# Nanobody design against a Thiomonas anti-sigma factor antagonist

The target is an anti-sigma factor antagonist from Thiomonas: MDFIEQQAGPVCSVALQGALDIYAAAQVRERLADLIAQHPLIELQLAEVDEIDASGVQILLAAKQQASNLEHSLRLTAHSPAVIDALELCGLLAYFGDPVVEFGRSSQAKEHA

The starting nanobody, numbered sequentially along its chain, is: QVQLVETGGGLVQPGGSLRLSCAASGFTFSRVAMGWARQVPGKGLEWVSYITVGGYTNYQDSVKGRFTISRDNAKSTVYLQMNSLKPEDTAVYYCATLKADKATGDLVVSWGQGTQVTVSS

Predicted structure:
Amino acid sequence: MDFIEQQAGPVCSVALQGALDIYAAAQVRERLADLIAQHPLIELQLAEVDEIDASGVQILLAAKQQASNLEHSLRLTAHSPAVIDALELCGLLAYFGDPVVEFGRSSQAKEHA
Amino acid sequence: QVQLVETGGGLVQPGGSLRLSCAASGFTFSRVAMGWARQVPGKGLEWVSYITVGGYTNYQDSVKGRFTISRDNAKSTVYLQMNSLKPEDTAVYYCATLKADKATGDLVVSWGQGTQVTVSS
């Protein structure tokens, strides 16, 4: 699991690459928690997440909760097919559906705020 | 309603210092990240610095080491200490809120009126 981070003012864009699973969980959880604390807005790009399990979904849930508790924002964008499938299985697709999730899978309704 | 009032701008020689203050009202200051942006003559608006609710700070590369952002929640005030000022720091400086909109996930930015900083011989 690799992180690619880019900063544009108060926005930090982070791309995750690889498997978001039990084996990557501690690394991803720790780094993401640090980034959420340090930036008013994190855009988390998931297009390159090729595998995700229940641990990966729990990390995303905890990250959303942490951002909300800090009055910061976490936006998930560019969901991969694997991420969409996992979120649908857990009934969480709407919870993670940001207005600009446009090109991950054809089964997801597009929203824009 | 959000109100942000900047003070502390002025004319200063290269190498000099200024301290900008931004008095905030109309919202719960301690629960909102704050920042400074500047409008350089002939250019667009650019972010200079921000400070989170938890106190984490960030700076544009060109001002890092020279500028320091801070906040005083008891006074609902954010500051920008500007040292070693250069002519290219000449701009109108704006205080801004950086509030997460829970419905959209976007940052909602409210701006002050701005204060002029001129760095010239």
């Amino acid at each position: 699991m690799d992180f690619i981070e880019q900063q544009a003012g108060p926005v930090c864009s982070v791309a995750l690459q690889g498997a978001l699973d039990i084996y990557a969980a501690a690394q991803v959880r720790e780094r993401l928690a640090d980034l959420i604390a340090q930036h008013p807005l994190i855009e988390l790009q998931l297009a390159e997440v090729d595998e995700i399990d229940a641990s990966g979904v729990q990390i995303l849930l905890a990250a959303k909760q942490q951002a909300s508790n800090l009055e910061h924002s976490l936006r998930l964008t560019a969901h991969s097919p694997a991420v969409i499938d996992a979120l649908e299985l857990c009934g969480l697709l709407a919870y993670f559906g940001d207005p600009v999730v446009e090109f991950g899978r054809s089964s997801q309704a597009k929203e824009h705020a | 309603q959000v109100q942000l009032v900047e003070t502390g701008g002025g004319l200063v020689q290269p190498g000099g210092s200024l301290r900008l203050s931004c008095a905030a009202s109309g919202f719960t200051f301690s629960r909102v990240a704050m920042g400074w942006a500047r409008q350089v003559p002939g250019k667009g608006l650019e972010w200079v610095s921000y400070i989170t609710v938890g106190g984490y700070t960030n700076y544009q590369d060109s001002v890092k080491g020279r500028f320091t952002i801070s906040r005083d929640n008891a006074k609902s005030t954010v500051y920008l200490q500007m040292n070693s000022l250069k002519p290219e720091d000449t701009a109108v400086y704006y205080c801004a809120t950086l509030k997460a909109d829970k419905a959209t996930g976007d940052l909602v930015v409210s701006w002050g009126q701005g204060t002029q900083v001129t760095v010239s011989s």

All structures and binding effects here come from computation, and none has been measured.

## CDR1 and CDR2 near target Pro40, Glu71 and His72

The mutant with binder arginine 31 to serine and alanine 33 to valine is predicted to bind less avidly than the starting design, which remains the reference. In the reference, Arg31 forms a salt bridge with target Glu71, and Ala33 rests against target Pro40. The mutant cannot be placed reliably, and either the lost charge or the added bulk could be responsible.

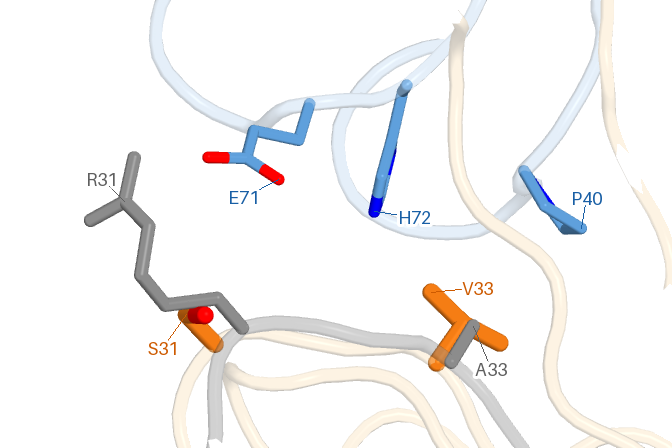
Arginine 31 to serine and alanine 33 to valine, with old side chains in gray, new ones in orange, and target Pro40, Glu71 and His72 in blue. Here and below, any dashes link polar atoms that lie close in one sampled model; the description keeps to bonds found in a majority of the models.

In silico, threonine 52 to glutamine should sharply lower affinity for the target. Thr52 of CDR2 lies against target His72, and the mutant has no dependable binding geometry. A long, flexible amide may fit poorly where a compact, branched side chain sits.

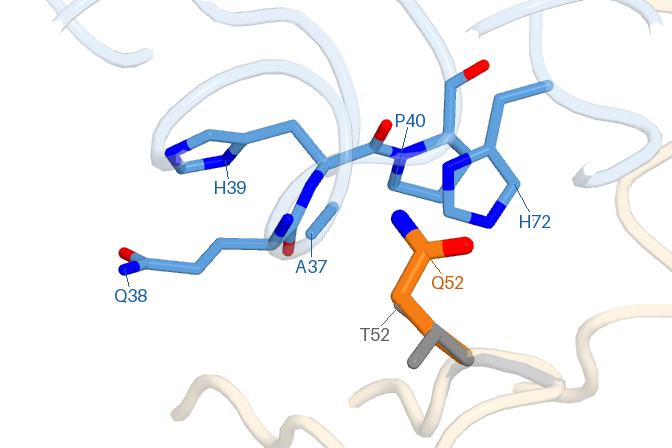
Threonine 52 to glutamine, overlaid on the reference pose beside target His39, Pro40 and His72.

## The middle of CDR3 and the CDR2 face

For threonine 104 to tyrosine, the predicted binding outlook is likely positive, and the mutant becomes the reference. Both side chains only graze target Arg75, so direct contact does not explain the gain. Nearby in CDR3, Lys102 now meets target Ser68, and the backbone hydrogen bond to target Ser73 passes from binder Gly105 to Asp106, suggesting that the loop settles differently.

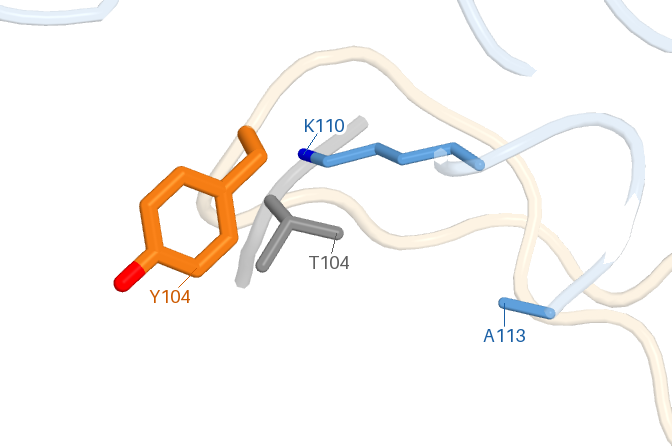
Threonine 104 to tyrosine, with target Lys110 and Ala113.

Given tyrosine 50 to asparagine, tyrosine 56 to histidine and glycine 105 to valine, predicted binding drops steeply. In the reference, Tyr50 hydrogen-bonds to target Gln7, His39 and the Gln38 backbone while covering target Gly9, Pro10 and Pro40. Binder Tyr56 leans on target Ala37 and Gln38, and binder Gly105 only skims the surface. The mutant has no trustworthy pose. Losing the ring at 50 is a plausible cause, though it is not isolated.

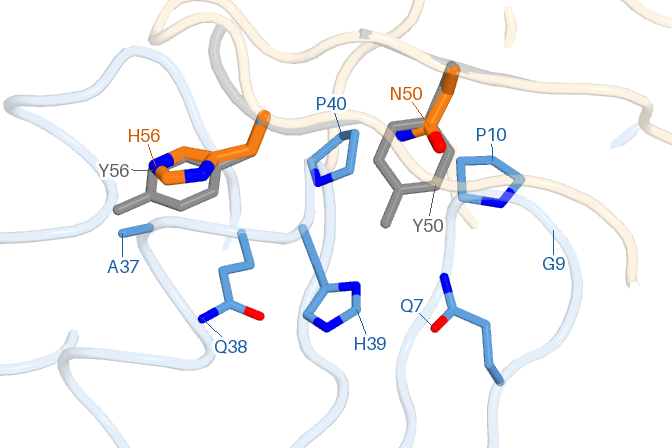
Tyrosine 50 to asparagine and tyrosine 56 to histidine, overlaid on the reference pose near target Gln7, Pro10 and Ala37 to Pro40.

Should glycine 54 to tryptophan be adopted, the target is expected to be held far more weakly. Binder Gly54 makes no stable contact and the mutant's placement is uncertain, so contacts offer no explanation. CDR2 may need glycine's backbone freedom, or may lack room for an indole.

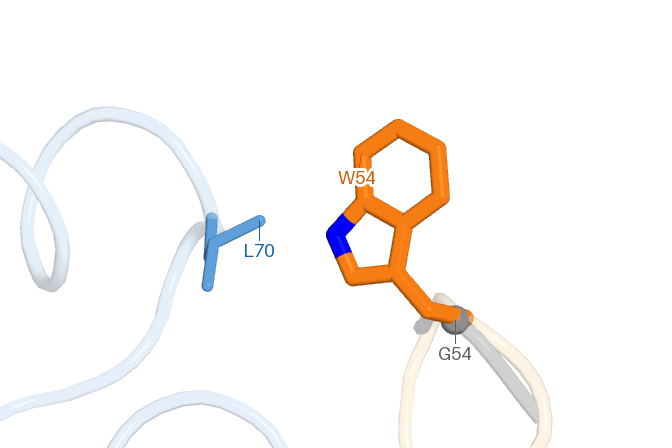
Glycine 54 to tryptophan, with target Leu70.

Together, tyrosine 50 to tryptophan, threonine 52 to valine and glycine 105 to aspartate boost predicted affinity, and all three enter the reference. Trp50 still covers target Gly9, Pro10 and Pro40 but gives up the tyrosine's hydrogen bonds. Val52 contacts target His39 and His72, where the threonine meets Pro40 and His72. Asp105 gains a salt bridge to target Lys64 and lies against target Arg75, while binder Asn58 gains a hydrogen bond to the target Gln38 backbone. The new charge pair and the nonpolar valine may both help, but their effects cannot be separated.

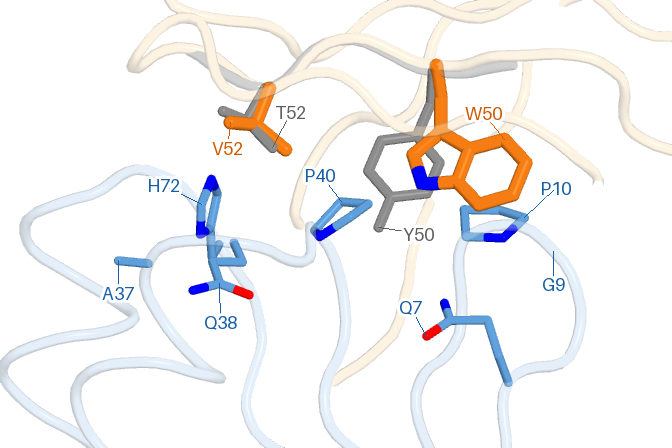
Tyrosine 50 to tryptophan and threonine 52 to valine, with target Gly9, Pro10, Pro40 and His72.

## Around target Arg75, Pro10 and Pro40

The mutant with asparagine 58 to tyrosine and aspartate 106 to threonine is predicted to bind less avidly than the reference. Tyr58 trades the hydrogen bond to the target Gln38 backbone for contact with target Gln7. Thr106 keeps its backbone hydrogen bond to target Ser73 but cannot replace the aspartate's salt bridge to target Arg75. Either polar loss could account for the decline.

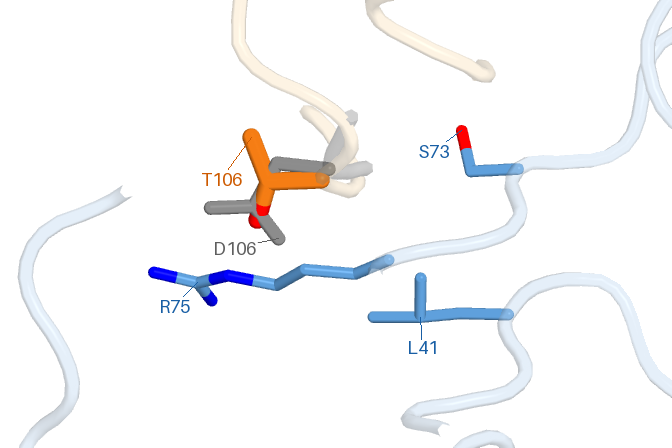
Aspartate 106 to threonine, with target Leu41, Ser73 and Arg75.

In silico, combining leucine 98 to tyrosine, lysine 102 to arginine and aspartate 106 to asparagine should greatly lower affinity. Tyr98 touches target Pro10 and Pro40, as the leucine does. Arg102 exchanges the lysine's hydrogen bonds with target Ser68 for a salt bridge to target Glu71, while Asn106 loses the bridge to target Arg75. The new charge pair apparently does not offset the other changes.

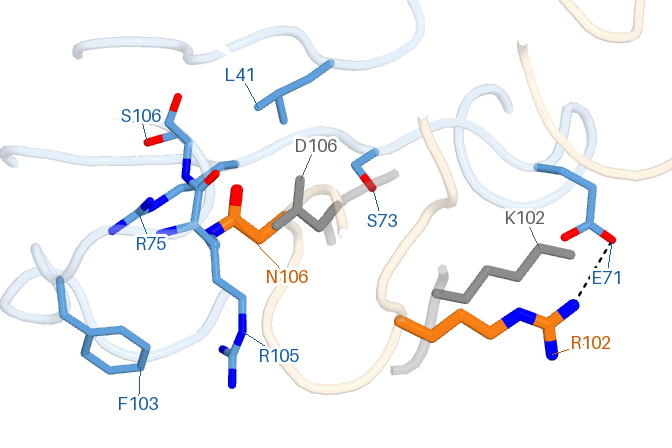
Lysine 102 to arginine and aspartate 106 to asparagine, with target Glu71, Ser73 and Arg75.

For leucine 107 to glutamate, the computed binding outlook is strongly negative. Leu107 nestles against target Pro40 and Leu41, and no convincing complex emerges with glutamate. This nonpolar patch probably cannot repay the cost of stripping water from a carboxylate.

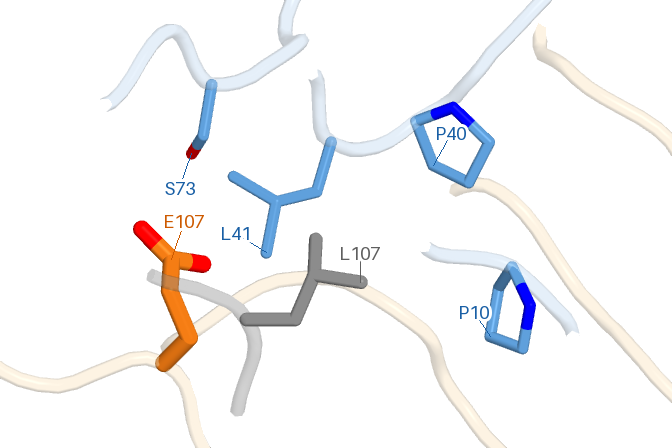
Leucine 107 to glutamate, overlaid on the reference pose near target Pro10, Pro40 and Leu41.

With tryptophan 50 to tyrosine and aspartate 106 to asparagine, modelled binding drops. Tyr50 recovers hydrogen bonds to target Gln7 and His39 and keeps the proline contacts, although binder Asn58 releases the target Gln38 backbone. Asn106 again lacks the salt bridge to target Arg75. That recurring loss suggests that the negative charge at 106 matters.

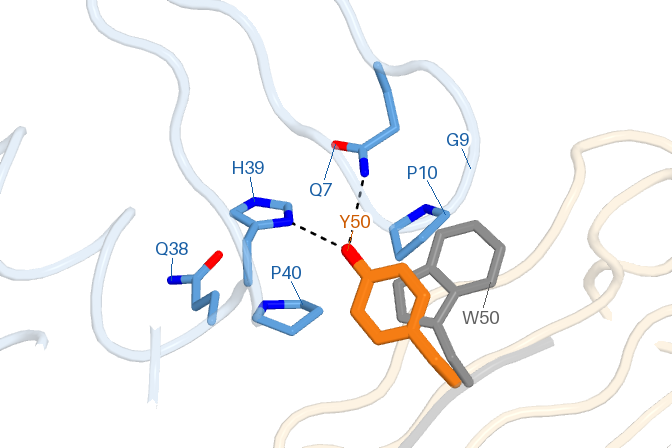
Tryptophan 50 to tyrosine, with target Gln7, Pro10, His39 and Pro40.

Should valine 53 to proline, tyrosine 56 to arginine and leucine 107 to aspartate be adopted, the predicted hold on the target is much weaker. In the reference, Val53 only brushes target Leu70 to His72, Tyr56 contacts target Gln38, and Leu107 covers target Pro40 and Leu41. The mutant's binding mode is unresolved. An acid at 107 is again suspect, but proline could also distort CDR2, and the ring at 56 is gone.

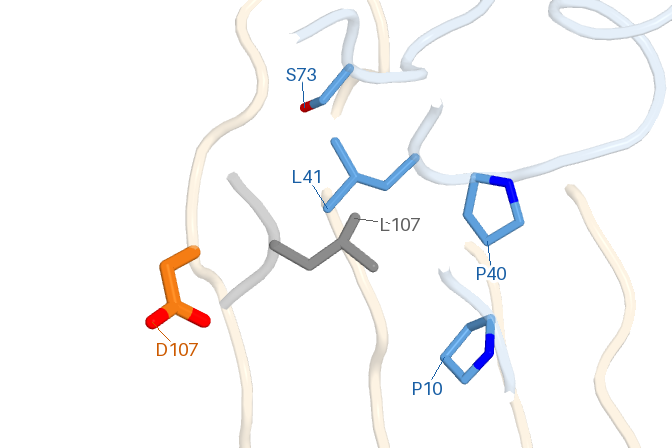
Leucine 107 to aspartate, overlaid on the reference pose near target Pro10, Pro40 and Leu41.

The combination of arginine 31 to threonine, tyrosine 56 to glutamine and leucine 98 to isoleucine compromises predicted affinity. Thr31 loses the salt bridge and scarcely reaches target Glu71, and Gln56 makes only glancing contact with target Ala37 and Gln38. Ile98 still meets target Pro10 and Pro40. The visible losses point toward 31 and 56, without clearing isoleucine.

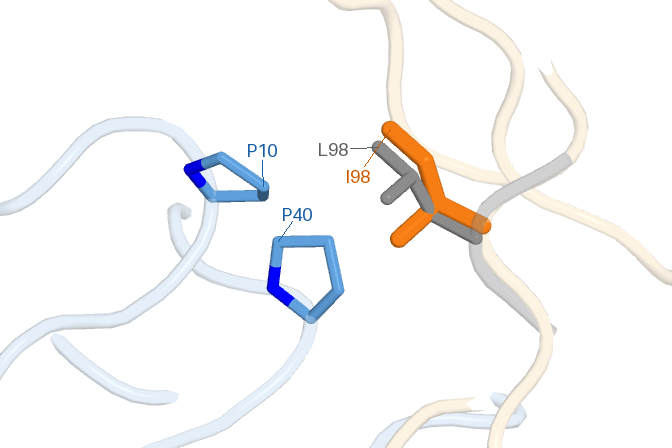
Leucine 98 to isoleucine, with target Pro10 and Pro40.

The mutant with tryptophan 50 to serine, aspartate 101 to leucine and aspartate 106 to serine is expected to bind far less avidly than the reference. It cannot be positioned with confidence. Serine is probably too small to replace Trp50 over the target's prolines, and it lacks the charge that Asp106 offers target Arg75. Binder Asp101 has only marginal contact with target Ser73, so its role is unclear.

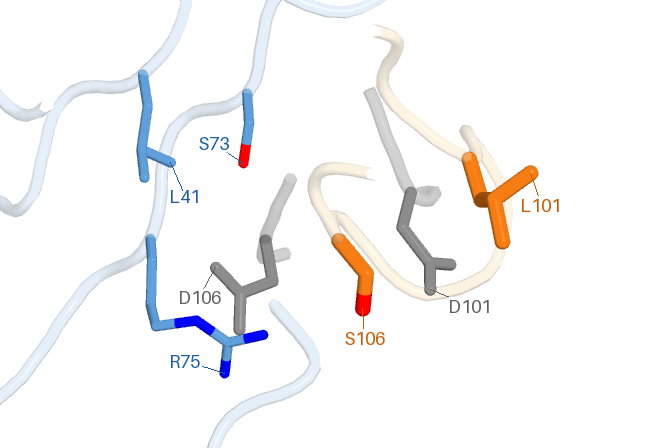
Aspartate 101 to leucine and aspartate 106 to serine, with target Leu41, Ser73 and Arg75.

In silico, leucine 98 to tyrosine alone should lower affinity severely. The ring still contacts target Pro10 and Pro40, but its surroundings rearrange. Binder Trp47 leaves target Pro10 and binder Val52 leaves target His39, while binder Ala33 and Tyr56 gain contacts. The hydrogen bond to the target Gln38 backbone moves from binder Asn58 to Trp50. The larger residue may wedge the surfaces into a poorer fit, which could also explain the earlier triple mutant containing Tyr98.

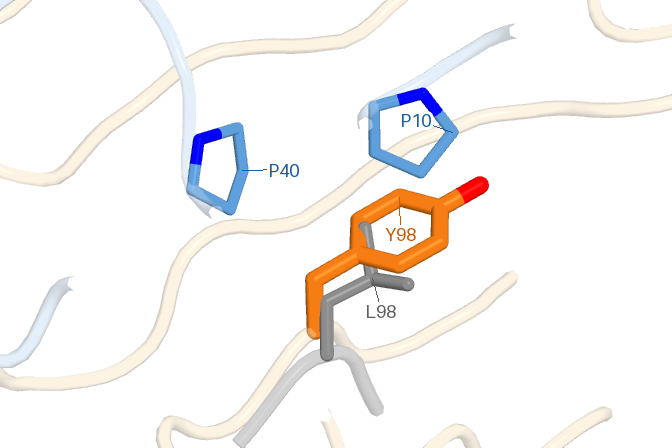
Leucine 98 to tyrosine, with target Pro10 and Pro40.

## Binder position 50 and CDR3 near target Lys64

For tryptophan 50 to tyrosine with alanine 103 to serine, the predicted binding outlook is likely positive, and this mutant becomes the reference. Tyr50 regains its hydrogen bonds to target Gln7 and His39. Whereas Ala103 has no lasting contact, Ser103 hydrogen-bonds through its backbone to target Lys64. Binder Tyr104 now does the same and also rests against target Ser68, so serine may act through loop shape. Neither mutation is tested alone, but the result suggests that Asn106 is the liability in the earlier pairing with Tyr50.

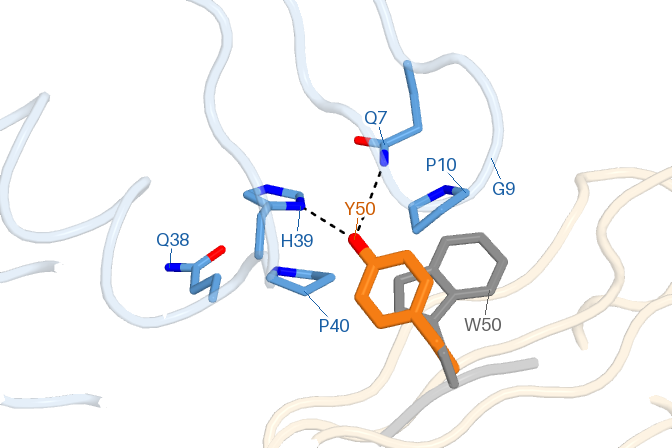
Tryptophan 50 to tyrosine, with target Gln7, Gly9, Pro10 and Gln38 to Pro40.

Given arginine 31 to glutamate, tyrosine 50 to glutamate and aspartate 105 to asparagine, computed binding falls sharply. No reliable pose results, and each mutation removes something the reference uses. Glu31 would face a like charge in target Glu71, Glu50 would put an acid in place of a ring on the target's prolines, and Asn105 cannot form the salt bridge to target Lys64.

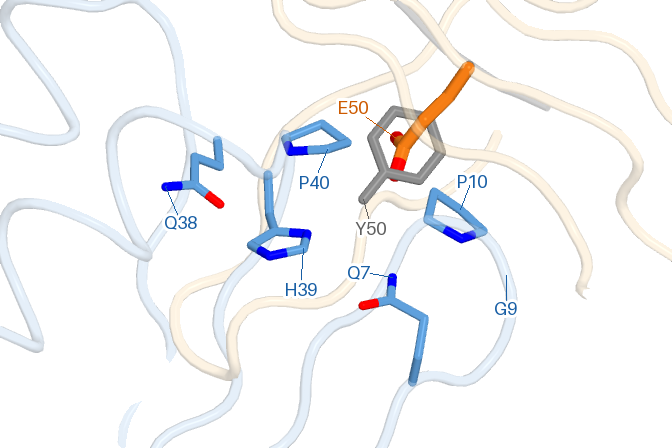
Tyrosine 50 to glutamate, overlaid on the reference pose near target Gln7, Pro10, His39 and Pro40.

Should serine 30 to arginine and tyrosine 104 to serine be adopted, the target is predicted to be held far more weakly. Neither residue at binder position 30 makes steady contact. Tyr104, however, lies against target Ser68 and Glu71, with its backbone hydrogen-bonded to target Lys64 and the Leu74 backbone. Ser104 keeps none of this, and binder Ser103 also lets go of target Lys64. The ring plausibly holds the loop where its backbone can bond.

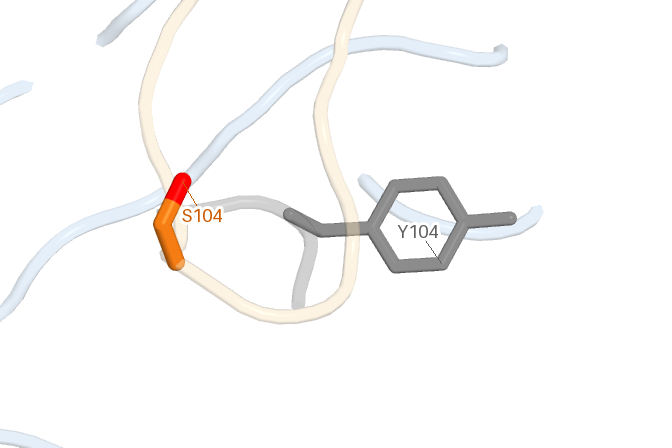
Tyrosine 104 to serine, with the reference binder overlaid on the mutant's pose.

Together, leucine 98 to tryptophan, aspartate 105 to glutamate and leucine 107 to isoleucine severely compromise predicted affinity. In the reference, both leucines contact target Pro10 and Pro40, and Asp105 pairs with target Lys64. The mutant's geometry is too uncertain to compare. Excess bulk at 98 would match the tyrosine result, though the longer acid and altered branching may contribute.

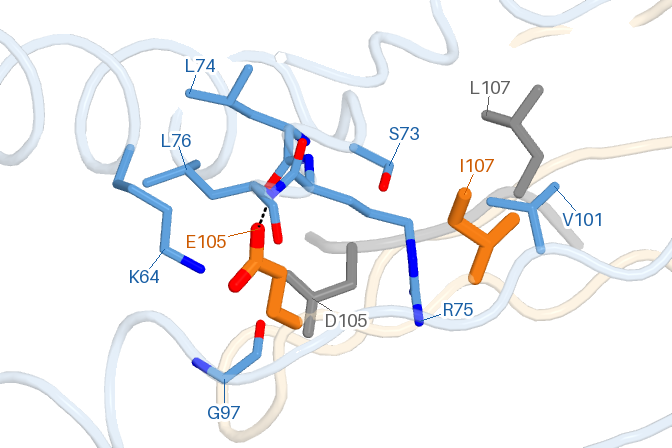
Aspartate 105 to glutamate and leucine 107 to isoleucine, with target Lys64 and Ser73 to Leu76.

## The whole interface

The best design carries threonine 52 to valine, alanine 103 to serine, threonine 104 to tyrosine and glycine 105 to aspartate, with position 50 back at tyrosine. It is predicted to bind far better than the starting nanobody, and its interface is modelled with confidence.

Its sequence is: QVQLVETGGGLVQPGGSLRLSCAASGFTFSRVAMGWARQVPGKGLEWVSYIVVGGYTNYQDSVKGRFTISRDNAKSTVYLQMNSLKPEDTAVYYCATLKADKSYDDLVVSWGQGTQVTVSS

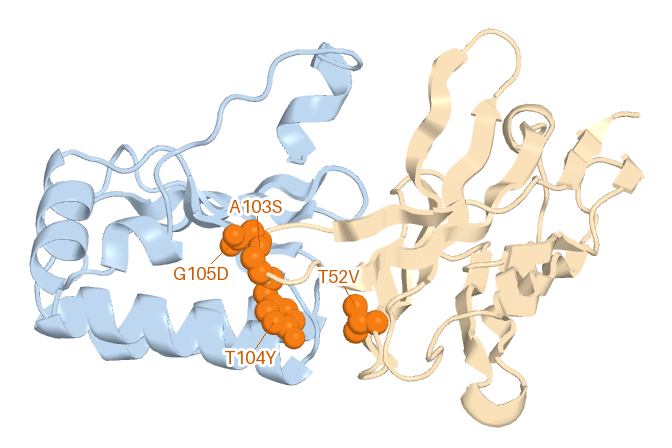
The final complex, with the target in pale blue, the binder in pale orange and side chains that differ from the start as orange spheres.

The predictions favor a close-fitting nonpolar cover over target Pro10 and Pro40, supplied by binder Trp47, Tyr50, Leu98 and Leu107. Leucine suits 98 and 107, while position 50 calls for an aromatic ring, with tyrosine adding hydrogen bonds to target Gln7 and His39. Alongside, the favored design has a compact Val52 against target His39 and His72, and Tyr56 against target Ala37 and Gln38.

Around that core, the predictions favor complementary charges: binder Arg31 with target Glu71, binder Asp105 with target Lys64, and binder Asp106 with target Arg75. The evidence for these pairs, and for binder Ser103, comes from combined mutations, whereas tyrosine at 104 improves predicted binding on its own.

They disfavor aromatic bulk at 98, an acid at 107, glutamine at 52 and tryptophan at 54. Less directly, they also argue against removing the rings at 50, 56 and 104, or neutralizing the binder's salt-bridge partners.